Designing an antibody Fv against a DUF4406 protein

The target is a DUF4406 domain-containing protein from Ruminiclostridium. Its sequence, which may represent one domain, is: MFNKKLVYVCSPVKGDIEENITRAKEYCKTVLIMGYIPIAPHVTFNGILNDKVQQERETALALGLELVKHCDEVWVFGNVISEGMQGEIELAKQIGIPVKTVLHTGGTEEAEQNNN

The site combines a partly hydrophobic stretch of helix with nearby loops and strands that carry several lysines. The binder is an antibody Fv, which starts as: VH: EVQLQQSGPELVQPGASVKISCKTSGYTFLAEPTHWVKQSHGKSLEWIGGILPGLDVASYKQSFKDKATLTVDKSSSTAYMELNSLTSEDSAVYYCATQQFQYWGQGTLVTVSA VL: DILLTQSPAILSVSPGERVSFSCRASQSVSNELHWFQQRINGSPRLLIEYATKLASGIPSRFSGSGSGTDFTLTINSVESEDIADYYCQQLNSFPPTFGSGTKLEIK

Backbone model:
Amino acid sequence: MFNKKLVYVCSPVKGDIEENITRAKEYCKTVLIMGYIPIAPHVTFNGILNDKVQQERETALALGLELVKHCDEVWVFGNVISEGMQGEIELAKQIGIPVKTVLHTGGTEEAEQNNN
Amino acid sequence: EVQLQQSGPELVQPGASVKISCKTSGYTFLAEPTHWVKQSHGKSLEWIGGILPGLDVASYKQSFKDKATLTVDKSSSTAYMELNSLTSEDSAVYYCATQQFQYWGQGTLVTVSA
Amino acid sequence: DILLTQSPAILSVSPGERVSFSCRASQSVSNELHWFQQRINGSPRLLIEYATKLASGIPSRFSGSGSGTDFTLTINSVESEDIADYYCQQLNSFPPTFGSGTKLEIK
Repeated sequence: MFNKKLVYVCSPVKGDIEENITRAKEYCKTVLIMGYIPIAPHVTFNGILNDKVQQERETALALGLELVKHCDEVWVFGNVISEGMQGEIELAKQIGIPVKTVLHTGGTEEAEQNNN
Repeated sequence: EVQLQQSGPELVQPGASVKISCKTSGYTFLAEPTHWVKQSHGKSLEWIGGILPGLDVASYKQSFKDKATLTVDKSSSTAYMELNSLTSEDSAVYYCATQQFQYWGQGTLVTVSA
Repeated sequence: DILLTQSPAILSVSPGERVSFSCRASQSVSNELHWFQQRINGSPRLLIEYATKLASGIPSRFSGSGSGTDFTLTINSVESEDIADYYCQQLNSFPPTFGSGTKLEIK
């Protein structure tokens, strides 16, 4: 039976928000190529919840944690783990959702180079 | 019934290019990645890359990023892989696969004459 | 890239014997380890997914075990149709990688 898992994309949003959203979209493409469905809350909430407004950032983080509970796996992207990411990882471990670290997204970089 | 039918064997000269087709049926082509895998004689299987036809976006293993180009024709549910600048090291059987490698094409033998 | 090392390279057994194939990953792949059979002139055929789950249409004499870095494929009673090469594959980390393979021969 084909299993099309929901994968929570755990990646940074704070800092350079535009760059981090662009990276999150590339991470989503990696999840898609592996045959799964990506859930990326900072892509989803972009333009809806402003990460520079404290209450809206806290709301986005809380909603992200709720989304983790509905995903089959959490995939951690990037080499720096932010406070928000740590919370998502710890929740996943607490409730028994597999957590995978993806330190290299070579497929994403290869696709970008191919576009040249 | 899911089927992947690949184009036939290719005998090519060094430096040339080849384009292999993988015609699919029996599933939602746009929603499933198509993967490409190389198998050199006496060696293991090596993932080349994958493409999600609905997005027309490909990902590649680093060693193949300058060797392979993946494309699709959505109207015919056909995936393609083009290999460029062929050398004897490119001689292999090439497979397409889908649904997390559950279904495979029959393979396409590419022979690069020395 | 995650290296999958299969041992031995060749297994030679008599019909009816129990045989086990080993696959070791260079780092943990959790349960994202899958097994394939490839008969001569054939395409790879999925046998076991997620280390232990028998794929559709695969005889029950096949089973898989392990997690993390060490995995085993077992054929409880080998039949002549089982003559093939066997490969493990990990999908835990990008890019997907395959093991070196083990050839099953019948004495």

All structures and binding outcomes here are computed rather than measured. Numbering is sequential along each chain. H: and L: mark the binder's heavy and light chains, and residues without a prefix belong to the target.

At the outset, H:P33, H:H35 and H:S59 gather around I33 on the target helix, while L:L91 and L:P96 rest against M34. H:E32 forms a salt bridge with K4, and L:E32 pairs with K5 and K100. Each round is compared with the baseline, the best design so far.

Round 1 applies H:G50I + H:S59L + H:Q99M, and predicted binding is greatly reduced. In the baseline, H:G50 and H:S59 of CDR-H2 lie beside I33, the glycine only grazing it, and H:Q99 of CDR-H3 rests against F2. The variant cannot be placed reliably on the target. Larger side chains may crowd I33, but no single substitution can be blamed. The baseline stands.

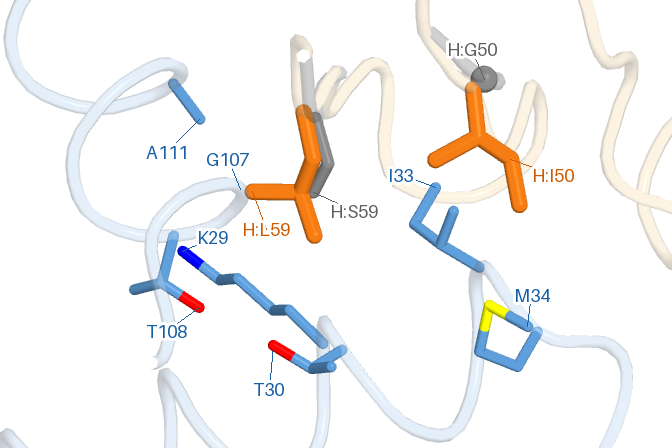
H:S59L and H:G50I are laid onto the earlier pose near T30, I33 and M34, with old side chains gray, new ones orange and target residues blue. Throughout, dashed lines are the polar contacts of just the one model drawn; the discussion ignores those that don't recur across predictions.

Round 2 tests H:S59D, and modelled affinity stays about level with the baseline. The serine packs against I33, whereas the aspartate hydrogen-bonds to T30 on the same helix. A polar contact seems to replace a packing contact of similar worth, and the serine is kept.

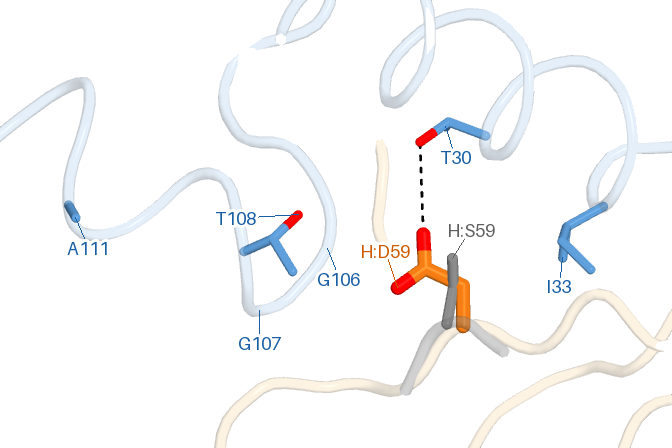
H:S59D is shown with target T30, I33 and G106.

Consider L:F94N in round 3: it is predicted to hurt binding. This CDR-L3 phenylalanine lies against T30 and G106, where the lack of a side chain leaves backbone accessible to a flat ring. Asparagine is smaller and polar, so lost packing is a likely cause, although the variant's pose is too uncertain to confirm it. Phenylalanine stays.

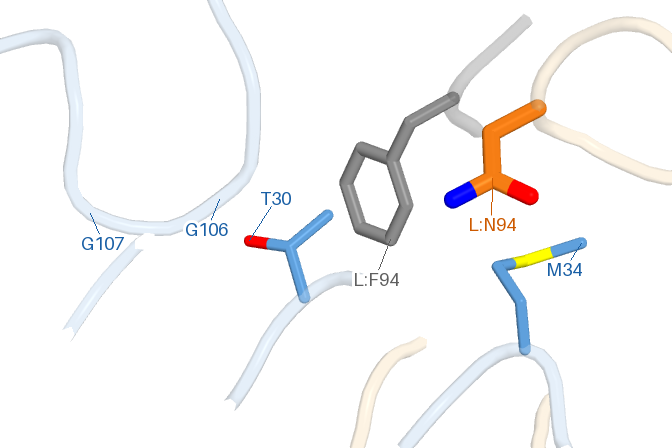
L:F94N is shown with target T30, M34, G106 and G107.

With L:Y50R installed in round 4, the Fv is expected to be a roughly equivalent binder. The CDR-L2 tyrosine only brushes K5 and Y36. Arginine brings a positive charge close to K5, which should be unfavorable, but flexible side chains at the edge of an interface may tolerate this. The substitution is not adopted.

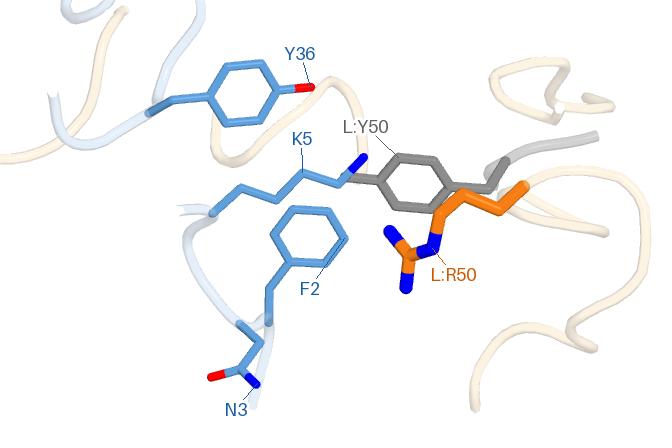
L:Y50R is shown with target F2, K5 and Y36.

For L:E49M in round 5, computed affinity shows no real departure from the baseline. Neither glutamate nor methionine makes a lasting target contact from this framework position. Although the pose shifts, removing the charge appears to matter little, and the starting design remains the baseline.

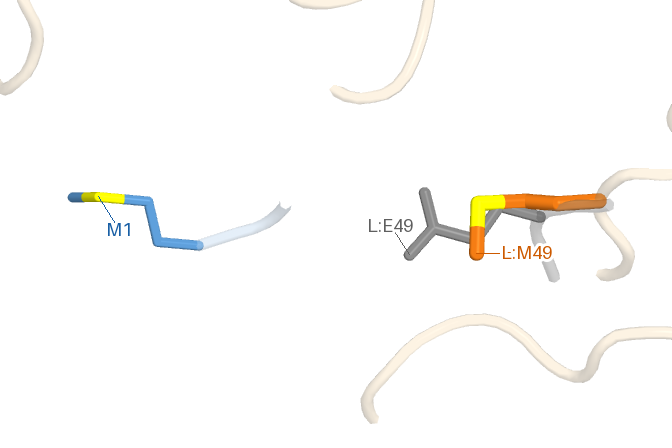
L:E49M is shown with target M1.

Round 6 applies H:E32D + L:N92Y + L:S93N, and predicted binding is greatly enhanced. In CDR-L3, L:Y92 keeps the asparagine's packing against K100 and adds a backbone hydrogen bond to it. L:N93 hydrogen-bonds to the backbone of T101, where serine had no stable partner. This chemistry suits an exposed strand, since a ring can lie along the hydrocarbon part of a lysine while an amide meets the main chain.

In CDR-H1, the shorter H:D32 lacks the salt bridge to K4 in this model. The pose also shifts, bringing H:W47 and H:V57 against I33 and taking H:Q100 off F2. The strand contacts are a plausible source of the gain, but the substitutions are not tested separately. All three enter the new baseline.

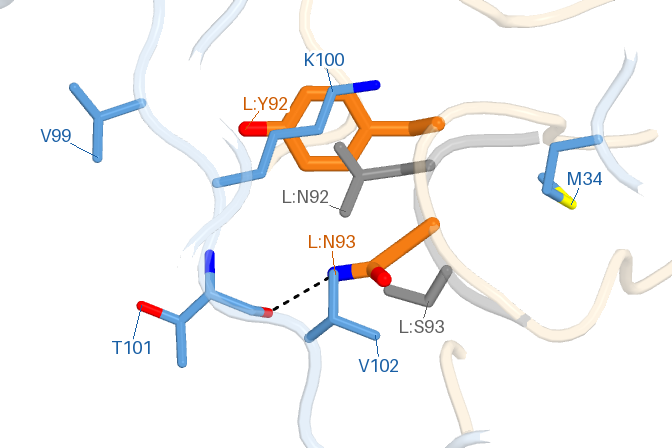
L:N92Y and L:S93N are shown with target K100, T101 and V102.

Round 7 tests H:V57I + L:Y92N + L:N93S, and modelled affinity falls far below the baseline. Isoleucine touches K29 and I33 as valine does. The light-chain reversions keep the backbone hydrogen bond to K100 but give up the packing there and the bond to T101. In a shifted pose, CDR-H2 bonds to the backbone of G107, E109 and A111, while H:H35 and H:W47 leave I33. The new bonds apparently cannot offset the losses, and the variant is dropped.

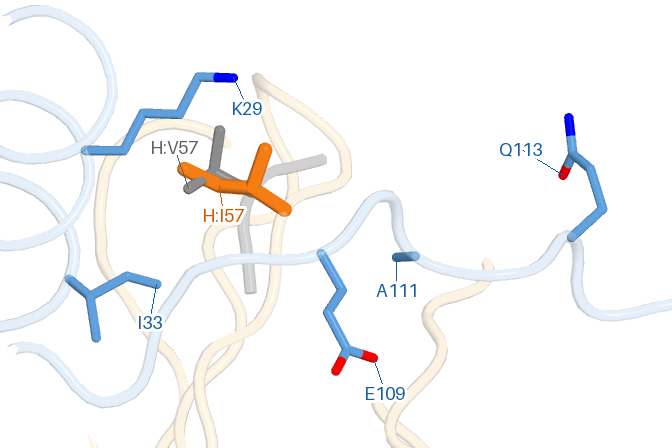
H:V57I is shown with target K29, I33, E109 and A111.

Consider H:D56N in round 8: it is predicted to leave binding essentially unchanged. Neither the acid nor the amide holds a steady contact from this CDR-H2 position, so its charge probably contributes little. The baseline keeps aspartate.

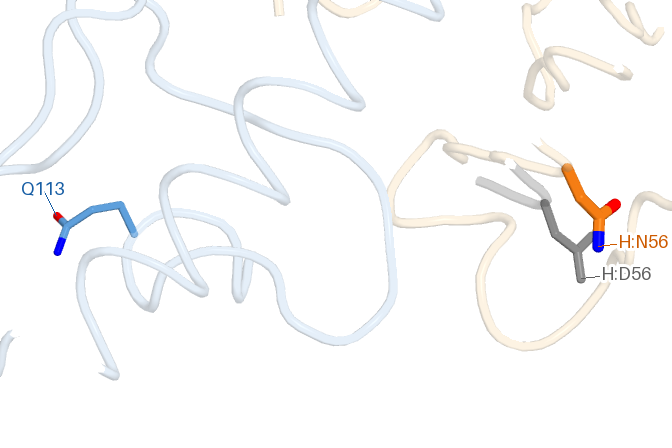
H:D56N is shown with target Q113.

With H:A31L installed in round 9, the Fv is expected to be a superior binder. The CDR-H1 alanine has a backbone hydrogen bond to K4 in the starting design but no persistent contact in the current baseline. With leucine, that bond returns. A leucine side chain cannot form hydrogen bonds, so it may act indirectly by settling the loop. H:A31L is carried forward.

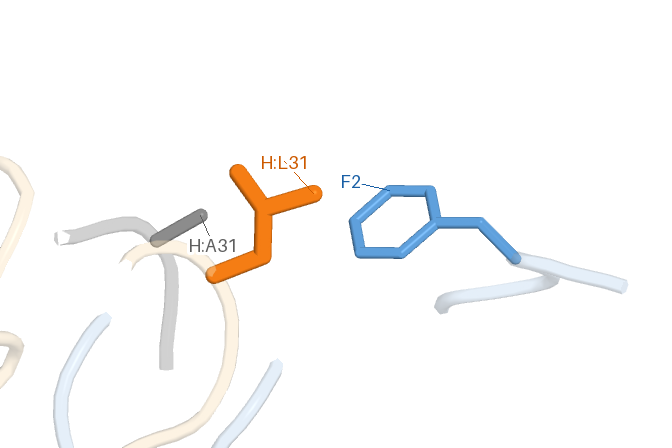
H:A31L is shown with target F2.

Round 10 applies H:L31F + H:G50E + H:V57S, and predicted binding is sharply reduced. In the baseline, H:L31 bonds to K4, H:G50 skims I33 and H:V57 leans on K29. No dependable pose emerges for the variant. A carboxylate beside the hydrophobic I33 is a reasonable suspect, though the bulkier phenylalanine or the smaller serine could also contribute. None is kept.

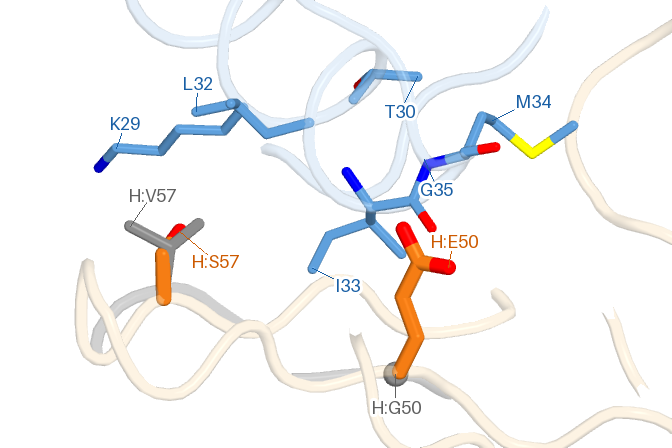
H:G50E and H:V57S are laid onto the earlier pose near target K29, L32 and I33.

Round 11 tests H:G50A + H:I51V + H:S59Y, and modelled affinity is much diminished. Alanine packs against I33 more closely than glycine, tyrosine takes over the serine's contact with it, and H:V51 remains as marginal as the isoleucine. However, the pose moves: H:H35 and H:W47 lose I33, and H:L55 loses L32. New packing of H:Q100 against Y36 and L:Y50 against K5 does not appear to compensate. Added bulk may displace the helix from its seat, and the baseline stands.

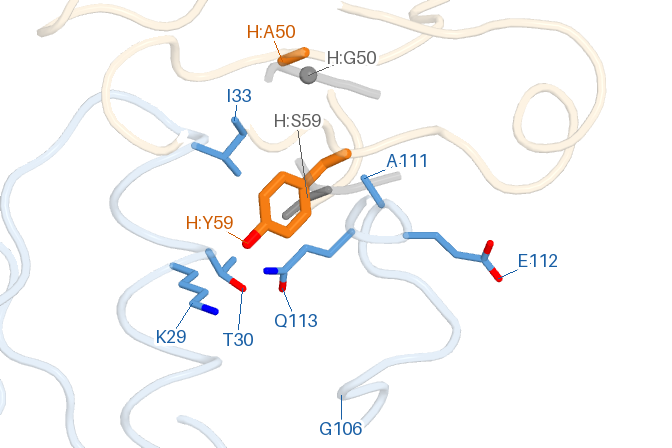
H:S59Y and H:G50A are shown with target K29, T30 and I33.

Consider H:V57A + L:Y92N + L:N93S in round 12: the combination is predicted to hurt binding severely. Alanine scarcely reaches K29, against which valine packs. L:N92 still touches K100 but lacks the backbone hydrogen bond, and L:S93 loses both the bond to T101 and the asparagine's packing against V102. L:L91 gains contact with M34. The same reversions accompany the large loss in round 7, which suggests that the strand contacts matter, although H:V57 changes both times. The variant is set aside.

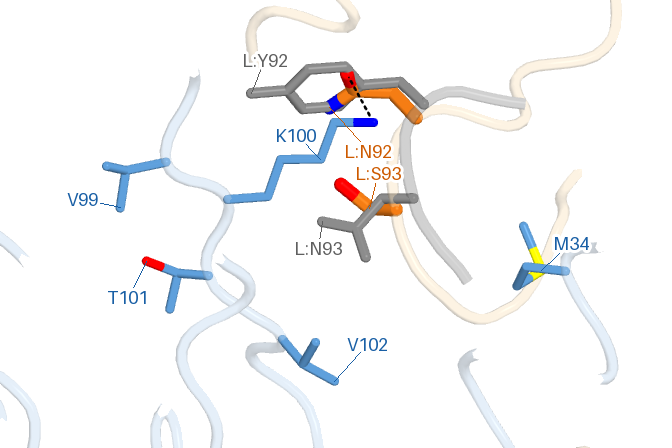
L:Y92N and L:N93S are shown with target M34, K100, T101 and V102.

With H:D32Q installed in round 13, the Fv is expected to be an inferior binder. In the current baseline, H:D32 does form a salt bridge with K4. Neutral glutamine loses it and only grazes M1. Elsewhere, H:P33 leaves G35 and H:H35 leaves I33, while new contacts form with F2, T30 and V102. This single substitution supports a role for negative charge opposite K4, and aspartate stays.

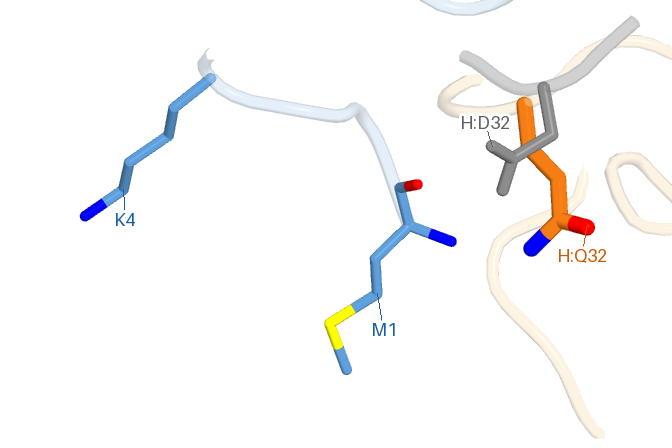
H:D32Q is shown with target M1 and K4.

For H:S59T + L:L91N + L:N93S in round 14, computed affinity declines from the baseline. Threonine meets I33 as serine does, and L:N91, like the leucine, makes only glancing contact with M34. The clearest change is at L:S93, which gives up the bond to T101 and the packing against V102. That loss is the likeliest explanation, though it is not isolated. The baseline is unchanged.

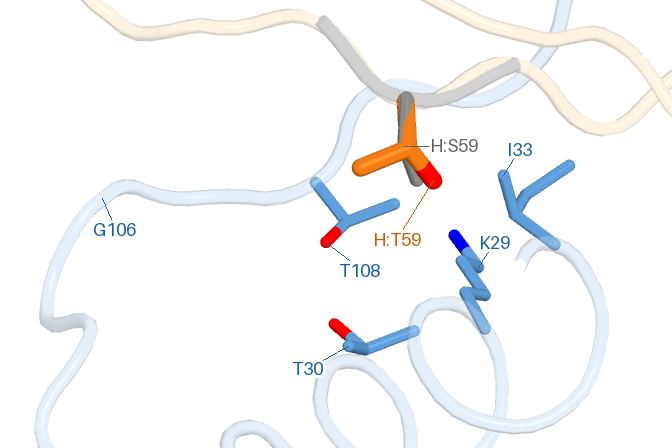
H:S59T is shown with target K29, T30 and I33.

Round 15 applies H:G50L, and predicted binding is greatly reduced. Leucine packs directly against I33, but H:P33, H:H35 and H:W47 all lose their hold on that residue. The pose shifts, and CDR-H2 picks up contacts with T108, E109 and A111. Here the position is tested alone, and the result suggests that glycine serves by leaving room for I33 to nest among its neighbors. Glycine is retained.

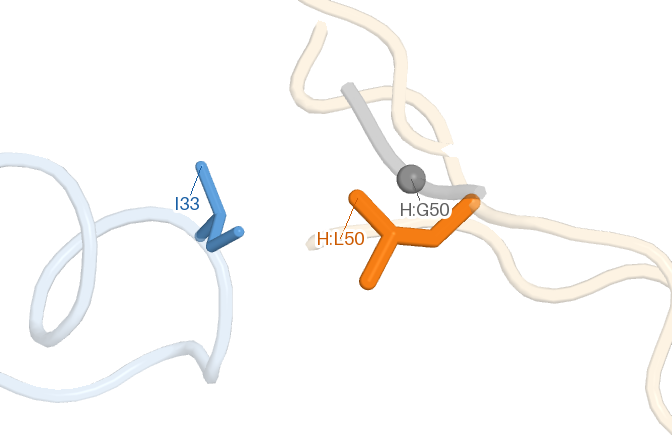
H:G50L is shown with target I33.

Round 16 tests H:V57I + L:Y92N + L:F94I, and modelled affinity drops far below the baseline. H:I57 extends the valine's K29 contact to L32 and I33, while L:N92 loses the backbone bond to K100. L:I94 keeps T30 and M34 but exchanges the ring's contacts with H104, T105 and G106 for W75 and V102. The pose shifts, with CDR-H2 engaging E109 and A111 and H:W47 leaving I33. A weaker hold on the strand and following loop may explain the loss, but the individual effects cannot be separated. The variant is discarded.

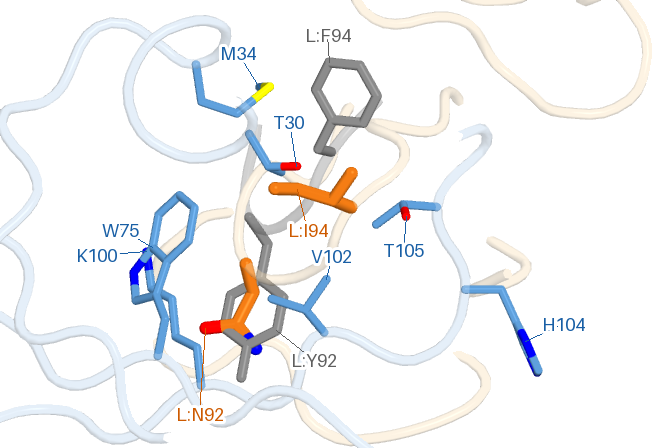
L:F94I and L:Y92N are shown with target M34, W75, K100, V102 and H104.

The best design overall is the baseline set in round 9, carrying H:A31L + H:E32D + L:N92Y + L:S93N. It is predicted to bind far better than the starting Fv, and its interface is modelled with confidence. Its sequence is: VH: EVQLQQSGPELVQPGASVKISCKTSGYTFLLDPTHWVKQSHGKSLEWIGGILPGLDVASYKQSFKDKATLTVDKSSSTAYMELNSLTSEDSAVYYCATQQFQYWGQGTLVTVSA VL: DILLTQSPAILSVSPGERVSFSCRASQSVSNELHWFQQRINGSPRLLIEYATKLASGIPSRFSGSGSGTDFTLTINSVESEDIADYYCQQLYNFPPTFGSGTKLEIK

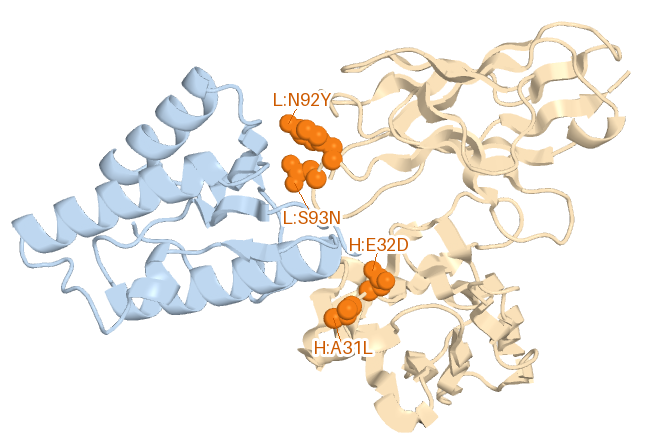
The whole final complex is shown with the target pale blue, the binder pale orange and the side chains that differ from the start as orange spheres.

The predictions favor a binder that cradles the target helix and also holds the nearby strand. Around I33, this means H:P33, H:H35, H:W47 and a small residue such as H:S59, with H:G50 leaving space. Aliphatic side chains cover the rest of the helix: H:L52 and H:L55 at L32, H:V57 at K29, and L:P96 at M34. In CDR-L3, the favored pattern is an aromatic L:Y92 against K100, an amide at L:N93 for the T101 backbone, and an aromatic L:F94 between the helix and the H104 to G106 loop. Opposite K4, the models prefer H:L31 beside an acidic H:D32.

The predictions argue against filling the space at H:G50, neutralizing H:D32, replacing the L:F94 ring with a small polar group, or reverting L:Y92 and L:N93, although the evidence for that pair comes only from combined substitutions. They also disfavor poses that gain backbone bonds to E109 and A111 at the expense of the packing around I33.